Variants of a nanobody against the acylphosphatase from Phanerochaetaceae

Target, acylphosphatase: MALKSIEFSVSGLVQGVGYRYFVKGVARAEGLVGWVKNDPAGHVIGMAQGDGTAVETLKRELSIGPQHAKVTKVEVKSETSIDRLQFSSFNITY
Starting nanobody, numbered sequentially along the chain: QVQLQESGGGLVQPGGSLRLSCTASESLSNIYVMGWYRQISGKERELVARIRGRDGGTDYSDSVKGRFTITRDNTKNTVYLQMNSLKRGDTAVYYCNAYAFIGGRFYEIWGQGTQVTVSS

Backbone model:
């Protein structure tokens, strides 16, 4: 599957519930690179890049989240094909 | 600590079958994904098959699709790899691998590996 890049924003009860650690763990397990952070509006936002199948798996996991999260919306702000990964790992940023 | 116990490797002729087992020391409900990678001599470790704990979704490498099947038994905390129509190119050390989400942290765990040899 070709390499894909997505930008995403997750709304709901998603800050302070371990959501970013969940995203980092899923991303690393799926071989994705990129970043995730909390934004001032209370969303969790990020970018993930990798195999298209792995990106689709992350999208599904974003809609569920860890046990204490309550996800109300997952917005994929962009989704593009890319030739090369633009990050070396997946990290939580601040 | 989550531990993985592998079994089922061995010597088999081309066209034969083997079944690998991997048992986790934790409930599979705490396992995000579990399965096998293999290391063919002189190559990097590569995905063979894995199965997700949440929905049973599977990933297979293209080289094994249609020949290998991964399944799970939640009551025994075990995943199985049924390997059919084995070829000489399937000769490798097969490593059980899991990602577990416990106490708010992800852990990657590897088994010790089991040798599968396909030879006439």
């Amino acid at each position: 599957m070709a390499l894909k890049s997505i930008e995403f924003s997750v709304s709901g009860l998603v800050q302070g519930v371990g959501y970013r650690y969940f995203v980092k763990g899923v991303a690393r397990a799926e071989g994705l690179v990129g970043w995730v952070k909390n934004d001032p509006a209370g969303h969790v936002i990020g970018m993930a890049q990798g195999d298209g199948t792995a990106v689709e798996t992350l999208k599904r996991e974003l809609s569920i989240g860890p046990q204490h999260a309550k996800v109300t919306k997952v917005e994929v702000k962009s989704e593009t094909s890319i030739d090369r990964l633009q990050f070396s790992s997946f990290n939580i940023t601040y | 600590q989550v531990q993985l116990q592998e079994s089922g490797g061995g010597l088999v002729q081309p066209g034969g079958s083997l079944r690998l087992s991997c048992t986790a020391s934790e409930s599979l409900s705490n396992i995000y994904v579990m399965g096998w990678y293999r290391q063919i001599s002189g190559k990097e470790r590569e995905l063979v098959a894995r199965i997700r704990g949440r929905d049973g979704g599977t990933d297979y490498s293209d080289s094994v699709k249609g020949r290998f099947t991964i399944t799970r038994d939640n009551t025994k905390n075990t995943v199985y790899l049924q390997m059919n129509s084995l070829k000489r190119g399937d000769t490798a050390v097969y490593y059980c691998n899991a990602y577990a989400f416990i106490g708010g942290r992800f852990y990657e765990i590897w088994g010790q590996g089991t040798q599968v040899t396909v030879s006439s």

The structures and the binding effects reported here are all computed; plausible as they may be, they are predictions, not measurements.

Trial 1. Once the R50F/R54Y/D59G/Y99W variant is adopted, the binder is predicted to bind the target much more loosely than the starting design, which remains the incumbent. In that design, binder Arg50 (CDR2) hydrogen-bonds to the backbone of target Ala29 and forms a salt bridge with target Glu30, while binder Arg54 (CDR2) pairs with target Glu61 and lies against Ile64. Binder Asp59 (CDR2) sits near Glu30, a like charge, and binder Tyr99 (CDR3) rests on Ala29. The variant has no trustworthy predicted placement, so its new contacts cannot be read. Losing two arginines that face acidic residues may contribute, but the four edits are not separated.

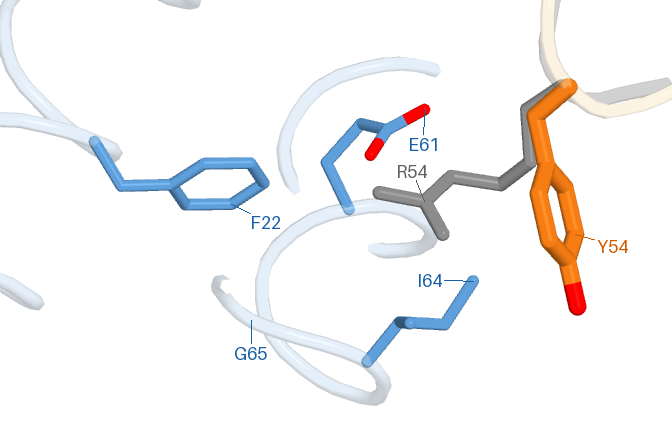
Close-up of R54Y, with the variant laid onto the earlier design's pose: the old side chain is gray, the new one orange, and target residues including Glu61 and Ile64 are blue. In every panel, a dashed line is a polar contact in that particular model; the text follows the consensus of the predictions, so the two can differ.

Trial 2. Affinity annotation (Y99W): a predicted improvement over the incumbent, and the edit is carried forward. Binder Tyr99, in CDR3, rests on target Ala29 alone; Trp99 keeps that contact and adds target Arg28. The larger aromatic surface probably accounts for the extra reach. Elsewhere, binder Arg54 gives up its packing against target Glu61 but keeps its salt bridge there.

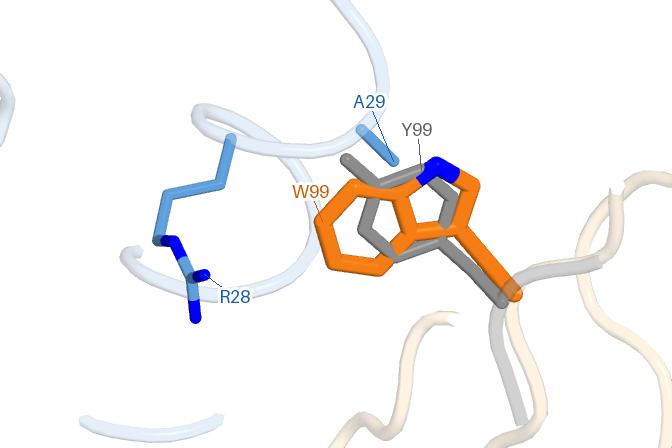
Close-up of Y99W beside target residues Arg28 and Ala29.

Trial 3. With F106Y, the target is predicted to associate less readily than with the incumbent, which stays unchanged. Binder position 106, in CDR3, lies against target Phe22, Gly25 and Val26, and Tyr106 touches the same three residues as Phe106. The contacts therefore do not explain the decline. One possibility is that the added polar hydroxyl is poorly suited to this largely nonpolar patch.

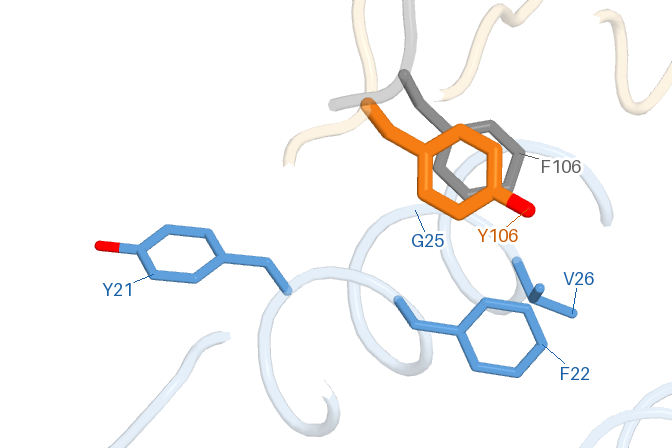
Close-up of F106Y near target residues Phe22, Gly25 and Val26.

Trial 4. Mutant N30S; target binding is predicted to be essentially preserved, and the incumbent is kept. Binder Asn30, in CDR1, has no lasting contact with the target, and neither does Ser30. Exchanging one small polar side chain for another away from the interface would be expected to change little.

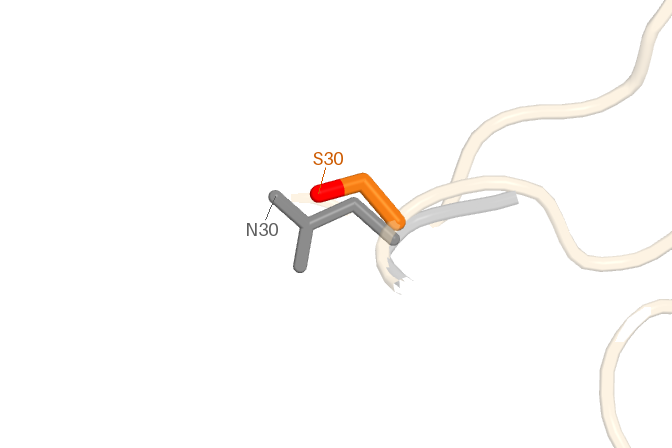
Close-up of N30S, where no target residue is close enough to be drawn.

Trial 5. Once the R50L/R54K/W99F/F101L variant is adopted, the binder is predicted to bind the target much more loosely, and the incumbent stands. Before the edits, binder Arg50 holds target Ala29 and Glu30, Arg54 pairs with target Glu61 and touches Ile64, Trp99 covers target Arg28 and Ala29, and Phe101 (CDR3) rests on target Phe22 and Pro66. The variant's placement is too uncertain to give replacement contacts. Leu50 cannot carry the charge of Arg50, which may matter beside Glu30, but the result belongs to all four edits together.

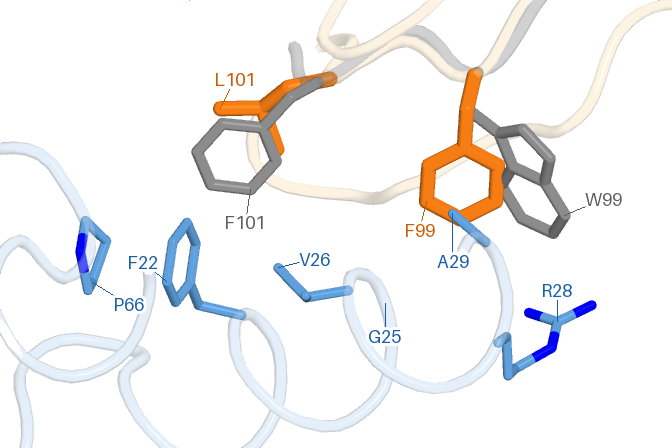
Close-up of W99F and F101L, with the variant laid onto the earlier design's pose, near target residues Arg28, Ala29, Phe22 and Pro66.

Trial 6. Affinity annotation (F106I): a predicted improvement over the incumbent, so Ile106 is carried forward. Binder Phe106 lies against target Phe22, Gly25 and Val26. Ile106 keeps Gly25, adds packing against target Arg28, and makes a hydrogen bond to Arg28 through its own backbone. Binder Phe101 also shifts, gaining target Gly25 and giving up Pro66. The smaller, still nonpolar side chain may let the loop settle closer to Arg28.

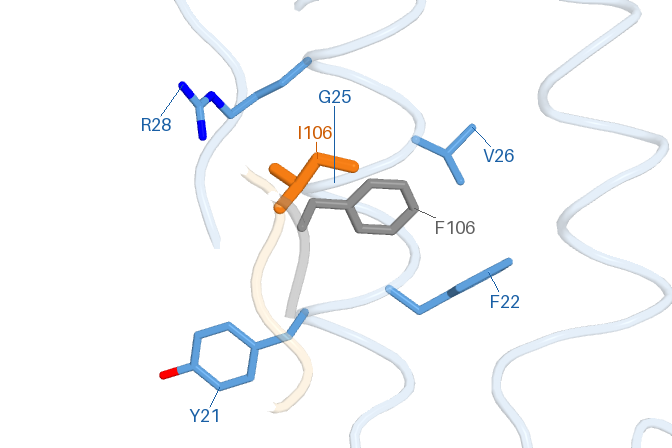
Close-up of F106I near target residues Phe22, Gly25, Val26 and Arg28.

Trial 7. With D55T/G57S/G104L/R105D, the target is predicted to associate more readily than with the incumbent, and all four edits are carried forward. In CDR2, binder Asp55 and Gly57 have no steady contact; Thr55 lightly meets target Glu61 and Ile64, and Ser57 lightly meets target Arg60. In CDR3, Gly104 only grazes target Tyr21 whereas Leu104 rests firmly on it, and Asp105 touches Tyr21 less than Arg105 does. Binder Arg54 exchanges its salt bridge with target Glu61 for a hydrogen bond to the backbone of target Gly65. Leu104 adds nonpolar surface against an aromatic ring, a plausible benefit, but no single edit can be credited.

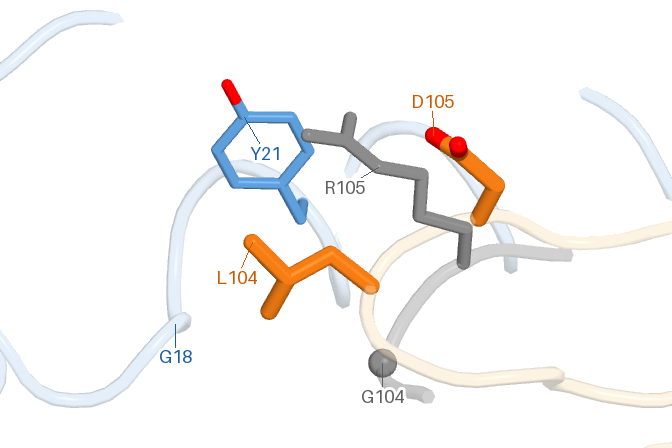
Close-up of G104L and R105D near target residues Gly18 and Tyr21.

Trial 8. Mutant Y32F/R50N/R52Y/I106P; target binding is predicted to be greatly diminished, and the incumbent is retained. Binder Tyr32 (CDR1) covers target Val26, Ala29, Glu30 and Glu61 and hydrogen-bonds to Glu30; Phe32 reaches only Gly25. Asn50 keeps just a light touch on Glu30, losing Arg50's salt bridge and its hydrogen bond to Ala29. Tyr52 replaces the salt bridge of binder Arg52 (CDR2) with a hydrogen bond to Glu30 and wider packing, while Pro106 loses Ile106's contacts with target Arg28. Binder Arg54 and Thr55 gain contacts around Ile64, Pro66 and Gln67, but Phe101 leaves Phe22. Loss of positive charge facing Glu30 is a likely factor, though the edits remain entangled.

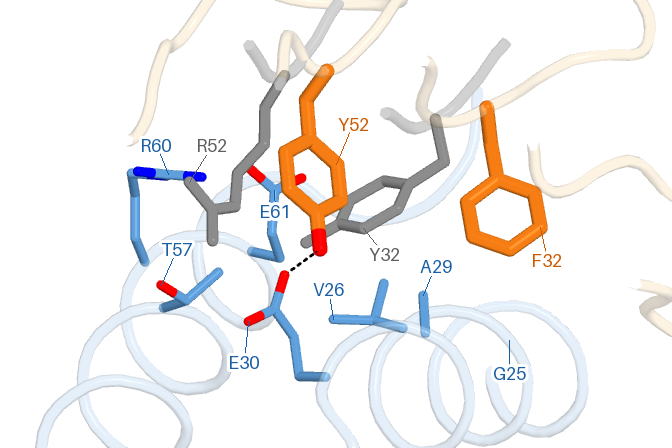
Close-up of R52Y and Y32F near target residues Val26, Glu30, Thr57 and Glu61.

Trial 9. Once the I106L variant is adopted, the binder is predicted to bind the target more loosely, and Ile106 stays in the incumbent. Leu106 still touches target Gly25 but loses both the packing on target Arg28 and the backbone hydrogen bond to it. Binder Phe101 also loses its contacts with target Phe22 and Gly25. Binder Asp105 gains a salt bridge with target Lys24, which evidently does not compensate in the prediction. Leucine is as nonpolar as isoleucine but differently branched, so side-chain shape probably matters here.

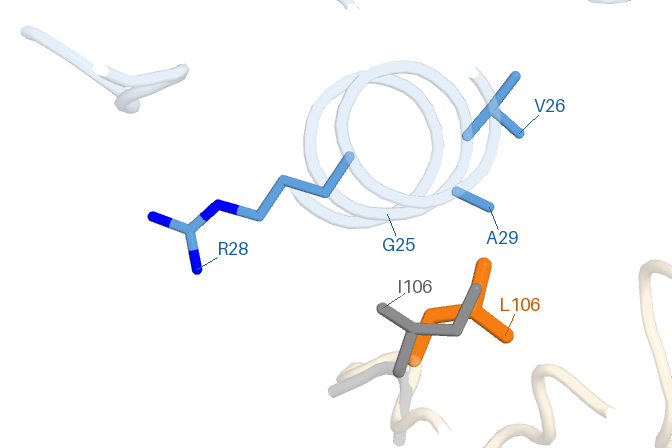
Close-up of I106L near target residues Gly25, Val26, Arg28 and Ala29.

Trial 10. Affinity annotation (W99T): a large predicted decline from the incumbent, which is unchanged. Binder Trp99 spans target Arg28 and Ala29; Thr99 only brushes Ala29. Binder Ile106 loses its packing on Arg28 and its backbone hydrogen bond there as well. The likely reason is size: threonine is too small to replace the broad aromatic surface.

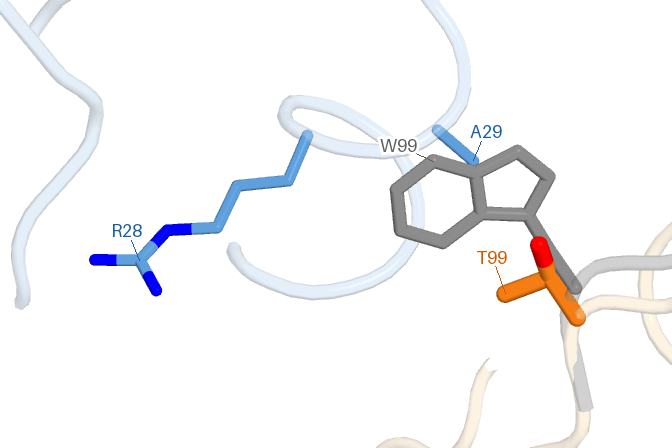
Close-up of W99T beside target residues Arg28 and Ala29.

Trial 11. With Y32G, the target is predicted to associate far less readily than with the incumbent, which is kept. Binder Tyr32 rests on target Val26, Ala29, Glu30 and Glu61 and hydrogen-bonds to Glu30. Glycine has no side chain with which to make such contacts, a probable cause of the loss. The variant's placement is itself unreliable, so no new contacts can be described.

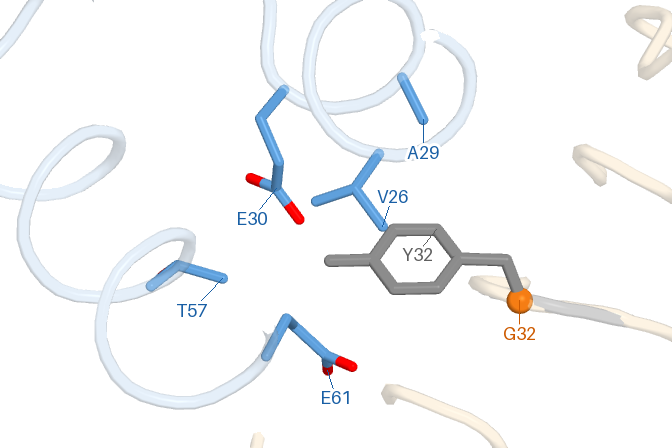
Close-up of Y32G, with the variant laid onto the earlier design's pose, near target residues Val26, Ala29, Glu30 and Glu61.

Trial 12. Mutant V33E/F101Y/D105Y/I106S; target binding is predicted to be greatly diminished, and none of the edits is carried forward. Binder Val33 (CDR1) lightly meets target Ala29, Phe101 rests on target Phe22 and Gly25, Asp105 grazes target Tyr21, and Ile106 holds Gly25 and Arg28. The model gives no dependable placement for the variant. Putting a charge at 33 and a small polar group at 106 may disturb nonpolar contacts, but the share of each edit is unknown.

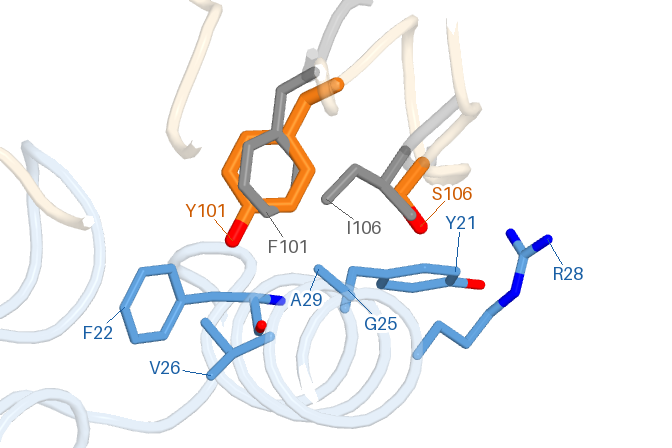
Close-up of F101Y and I106S, with the variant laid onto the earlier design's pose, near target residues Phe22, Gly25 and Arg28.

Trial 13. Once the W99Y variant is adopted, the binder is predicted to bind the target about as before, and the incumbent keeps Trp99. Tyr99 still rests on target Ala29 but gives up the packing on target Arg28. The retained aromatic ring may be enough here. Tryptophan's advantage over tyrosine, seen in the starting background, is therefore not evident in this later one.

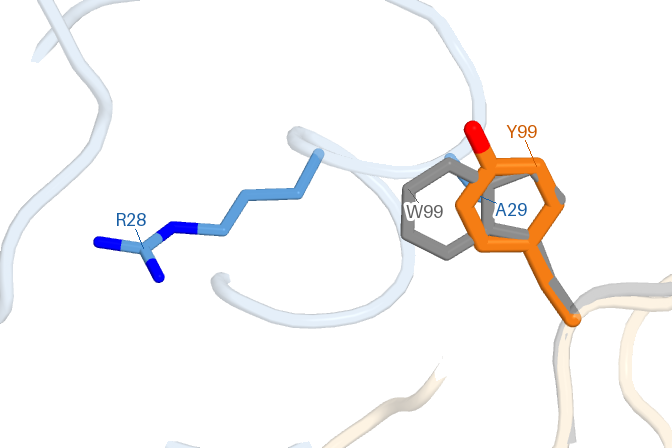
Close-up of W99Y beside target residues Arg28 and Ala29.

Trial 14. Affinity annotation (R52S): a predicted decline from the incumbent, which stays as it is. Binder Arg52 forms a salt bridge with target Glu30 and lies against target Thr57; Ser52 makes no steady contact. Binder Arg50 also loses its hydrogen bond to the backbone of Ala29, and binder Asp59 is no longer close to Glu30. Serine is short and uncharged, so it probably cannot replace arginine's pairing with the acid.

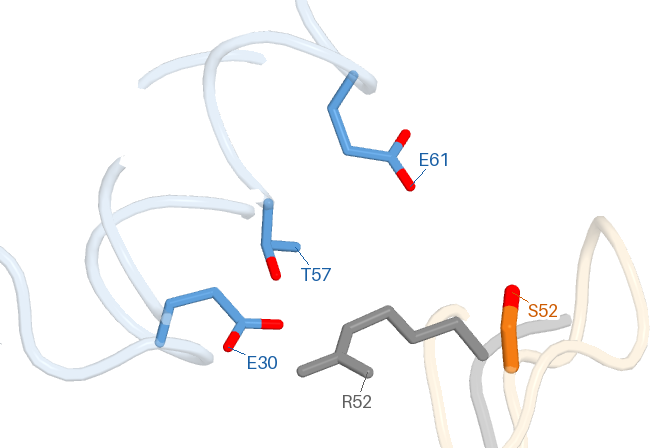
Close-up of R52S near target residues Glu30, Thr57 and Glu61.

Trial 15. With F101L, the target is predicted to associate far less readily than with the incumbent, which keeps Phe101. The phenylalanine rests on target Phe22 and Gly25, whereas Leu101 has no steady contact. Binder Ile106 also loses its packing on target Arg28, while binder Asp105 gains a salt bridge with target Lys24. Leucine is nonpolar too, so the loss probably reflects the missing aromatic ring.

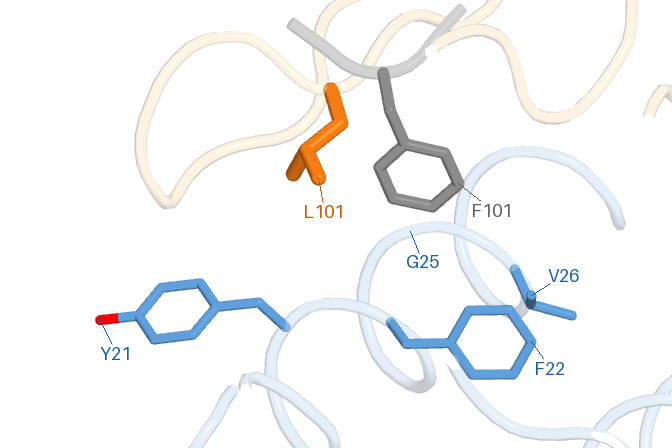
Close-up of F101L near target residues Tyr21, Phe22, Gly25 and Val26.

Trial 16. Mutant Y32D; target binding is predicted to be greatly diminished, and the incumbent is unchanged. Binder Tyr32's packing and its hydrogen bond to target Glu30 are replaced by a side chain whose position cannot be predicted reliably. Aspartate is smaller and negatively charged, and repulsion from target Glu30 and Glu61 is a likely contributor.

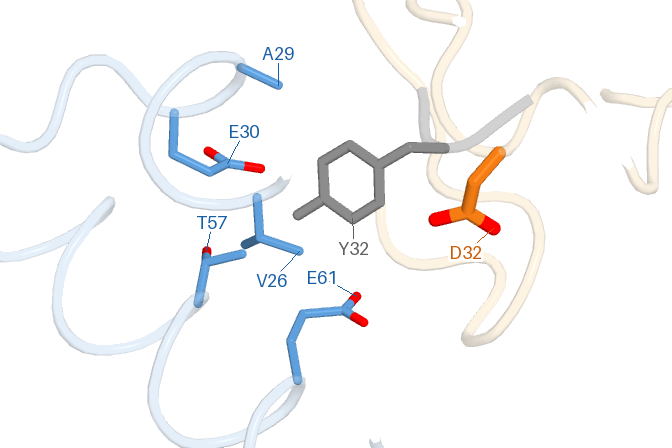
Close-up of Y32D, with the variant laid onto the earlier design's pose, near target residues Glu30 and Glu61.

Trial 17. Once the Y32F variant is adopted, the binder is predicted to bind the target more loosely, and Tyr32 is retained. Phe32 still rests on target Val26, Ala29, Glu30 and Glu61, but the hydrogen bond to Glu30 is gone. Binder Arg54 gains packing on target Phe22 and a salt bridge with Glu61, without offsetting the decline. Phenylalanine lacks tyrosine's hydroxyl, and that missing polar contact is the probable reason.

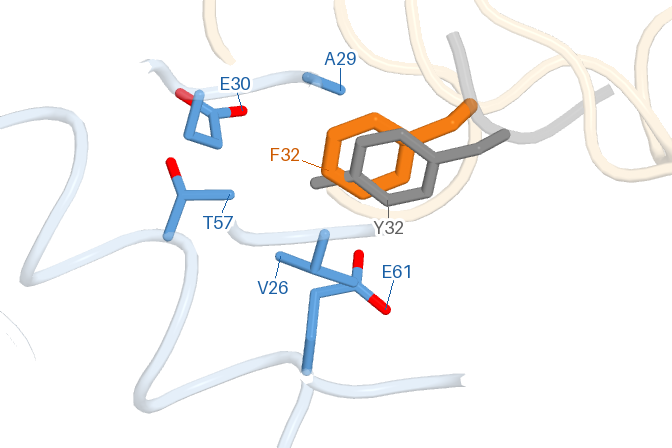
Close-up of Y32F near target residues Val26, Ala29, Glu30 and Glu61.

The overall best is the design reached in trial 7, which combines Y99W, F106I and D55T/G57S/G104L/R105D. It is predicted to bind far better than the starting design.

Final nanobody: QVQLQESGGGLVQPGGSLRLSCTASESLSNIYVMGWYRQISGKERELVARIRGRTGSTDYSDSVKGRFTITRDNTKNTVYLQMNSLKRGDTAVYYCNAWAFIGLDIYEIWGQGTQVTVSS

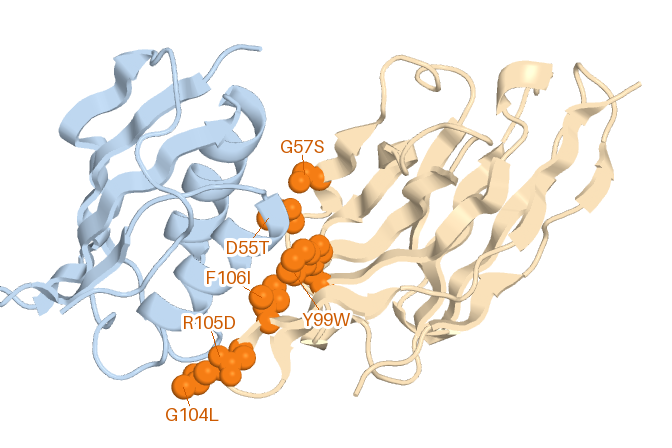
The whole final complex, with the target in pale blue, the binder in pale orange, and the side chains that differ from the start as orange spheres.

What the predictions favor is a binder that joins aromatic and nonpolar CDR3 contacts to a polar, positively charged grip on the target's acidic helix. At binder position 32, they favor tyrosine, which offers both a ring and a hydrogen bond to target Glu30: phenylalanine is weaker, and glycine and aspartate are far weaker. Arginine suits position 52, facing Glu30, and serine there is worse. Arg50 makes similar use of Glu30 and Ala29, but its replacements were tried only in combinations, as were those of Arg54.

In CDR3, position 99 needs a broad aromatic side chain against target Ala29, with tryptophan or tyrosine serving in the final background and threonine failing. Position 101 favors phenylalanine against Phe22 and Gly25; leucine is much worse. Position 106 favors isoleucine near Gly25 and Arg28, ahead of phenylalanine and leucine. Leu104 against Tyr21 is promising, but its benefit is not separated from that of its three companion edits. Position 30, away from the interface, tolerates serine.

The predictions advise against shrinking the side chains at 32 and 99, adding negative charge at 32 near Glu30 and Glu61, and removing the positive charge at 52. They also counsel caution in changing several contact positions at once, since every such combination that replaces Arg50 is predicted to bind far worse, without showing which edit is responsible.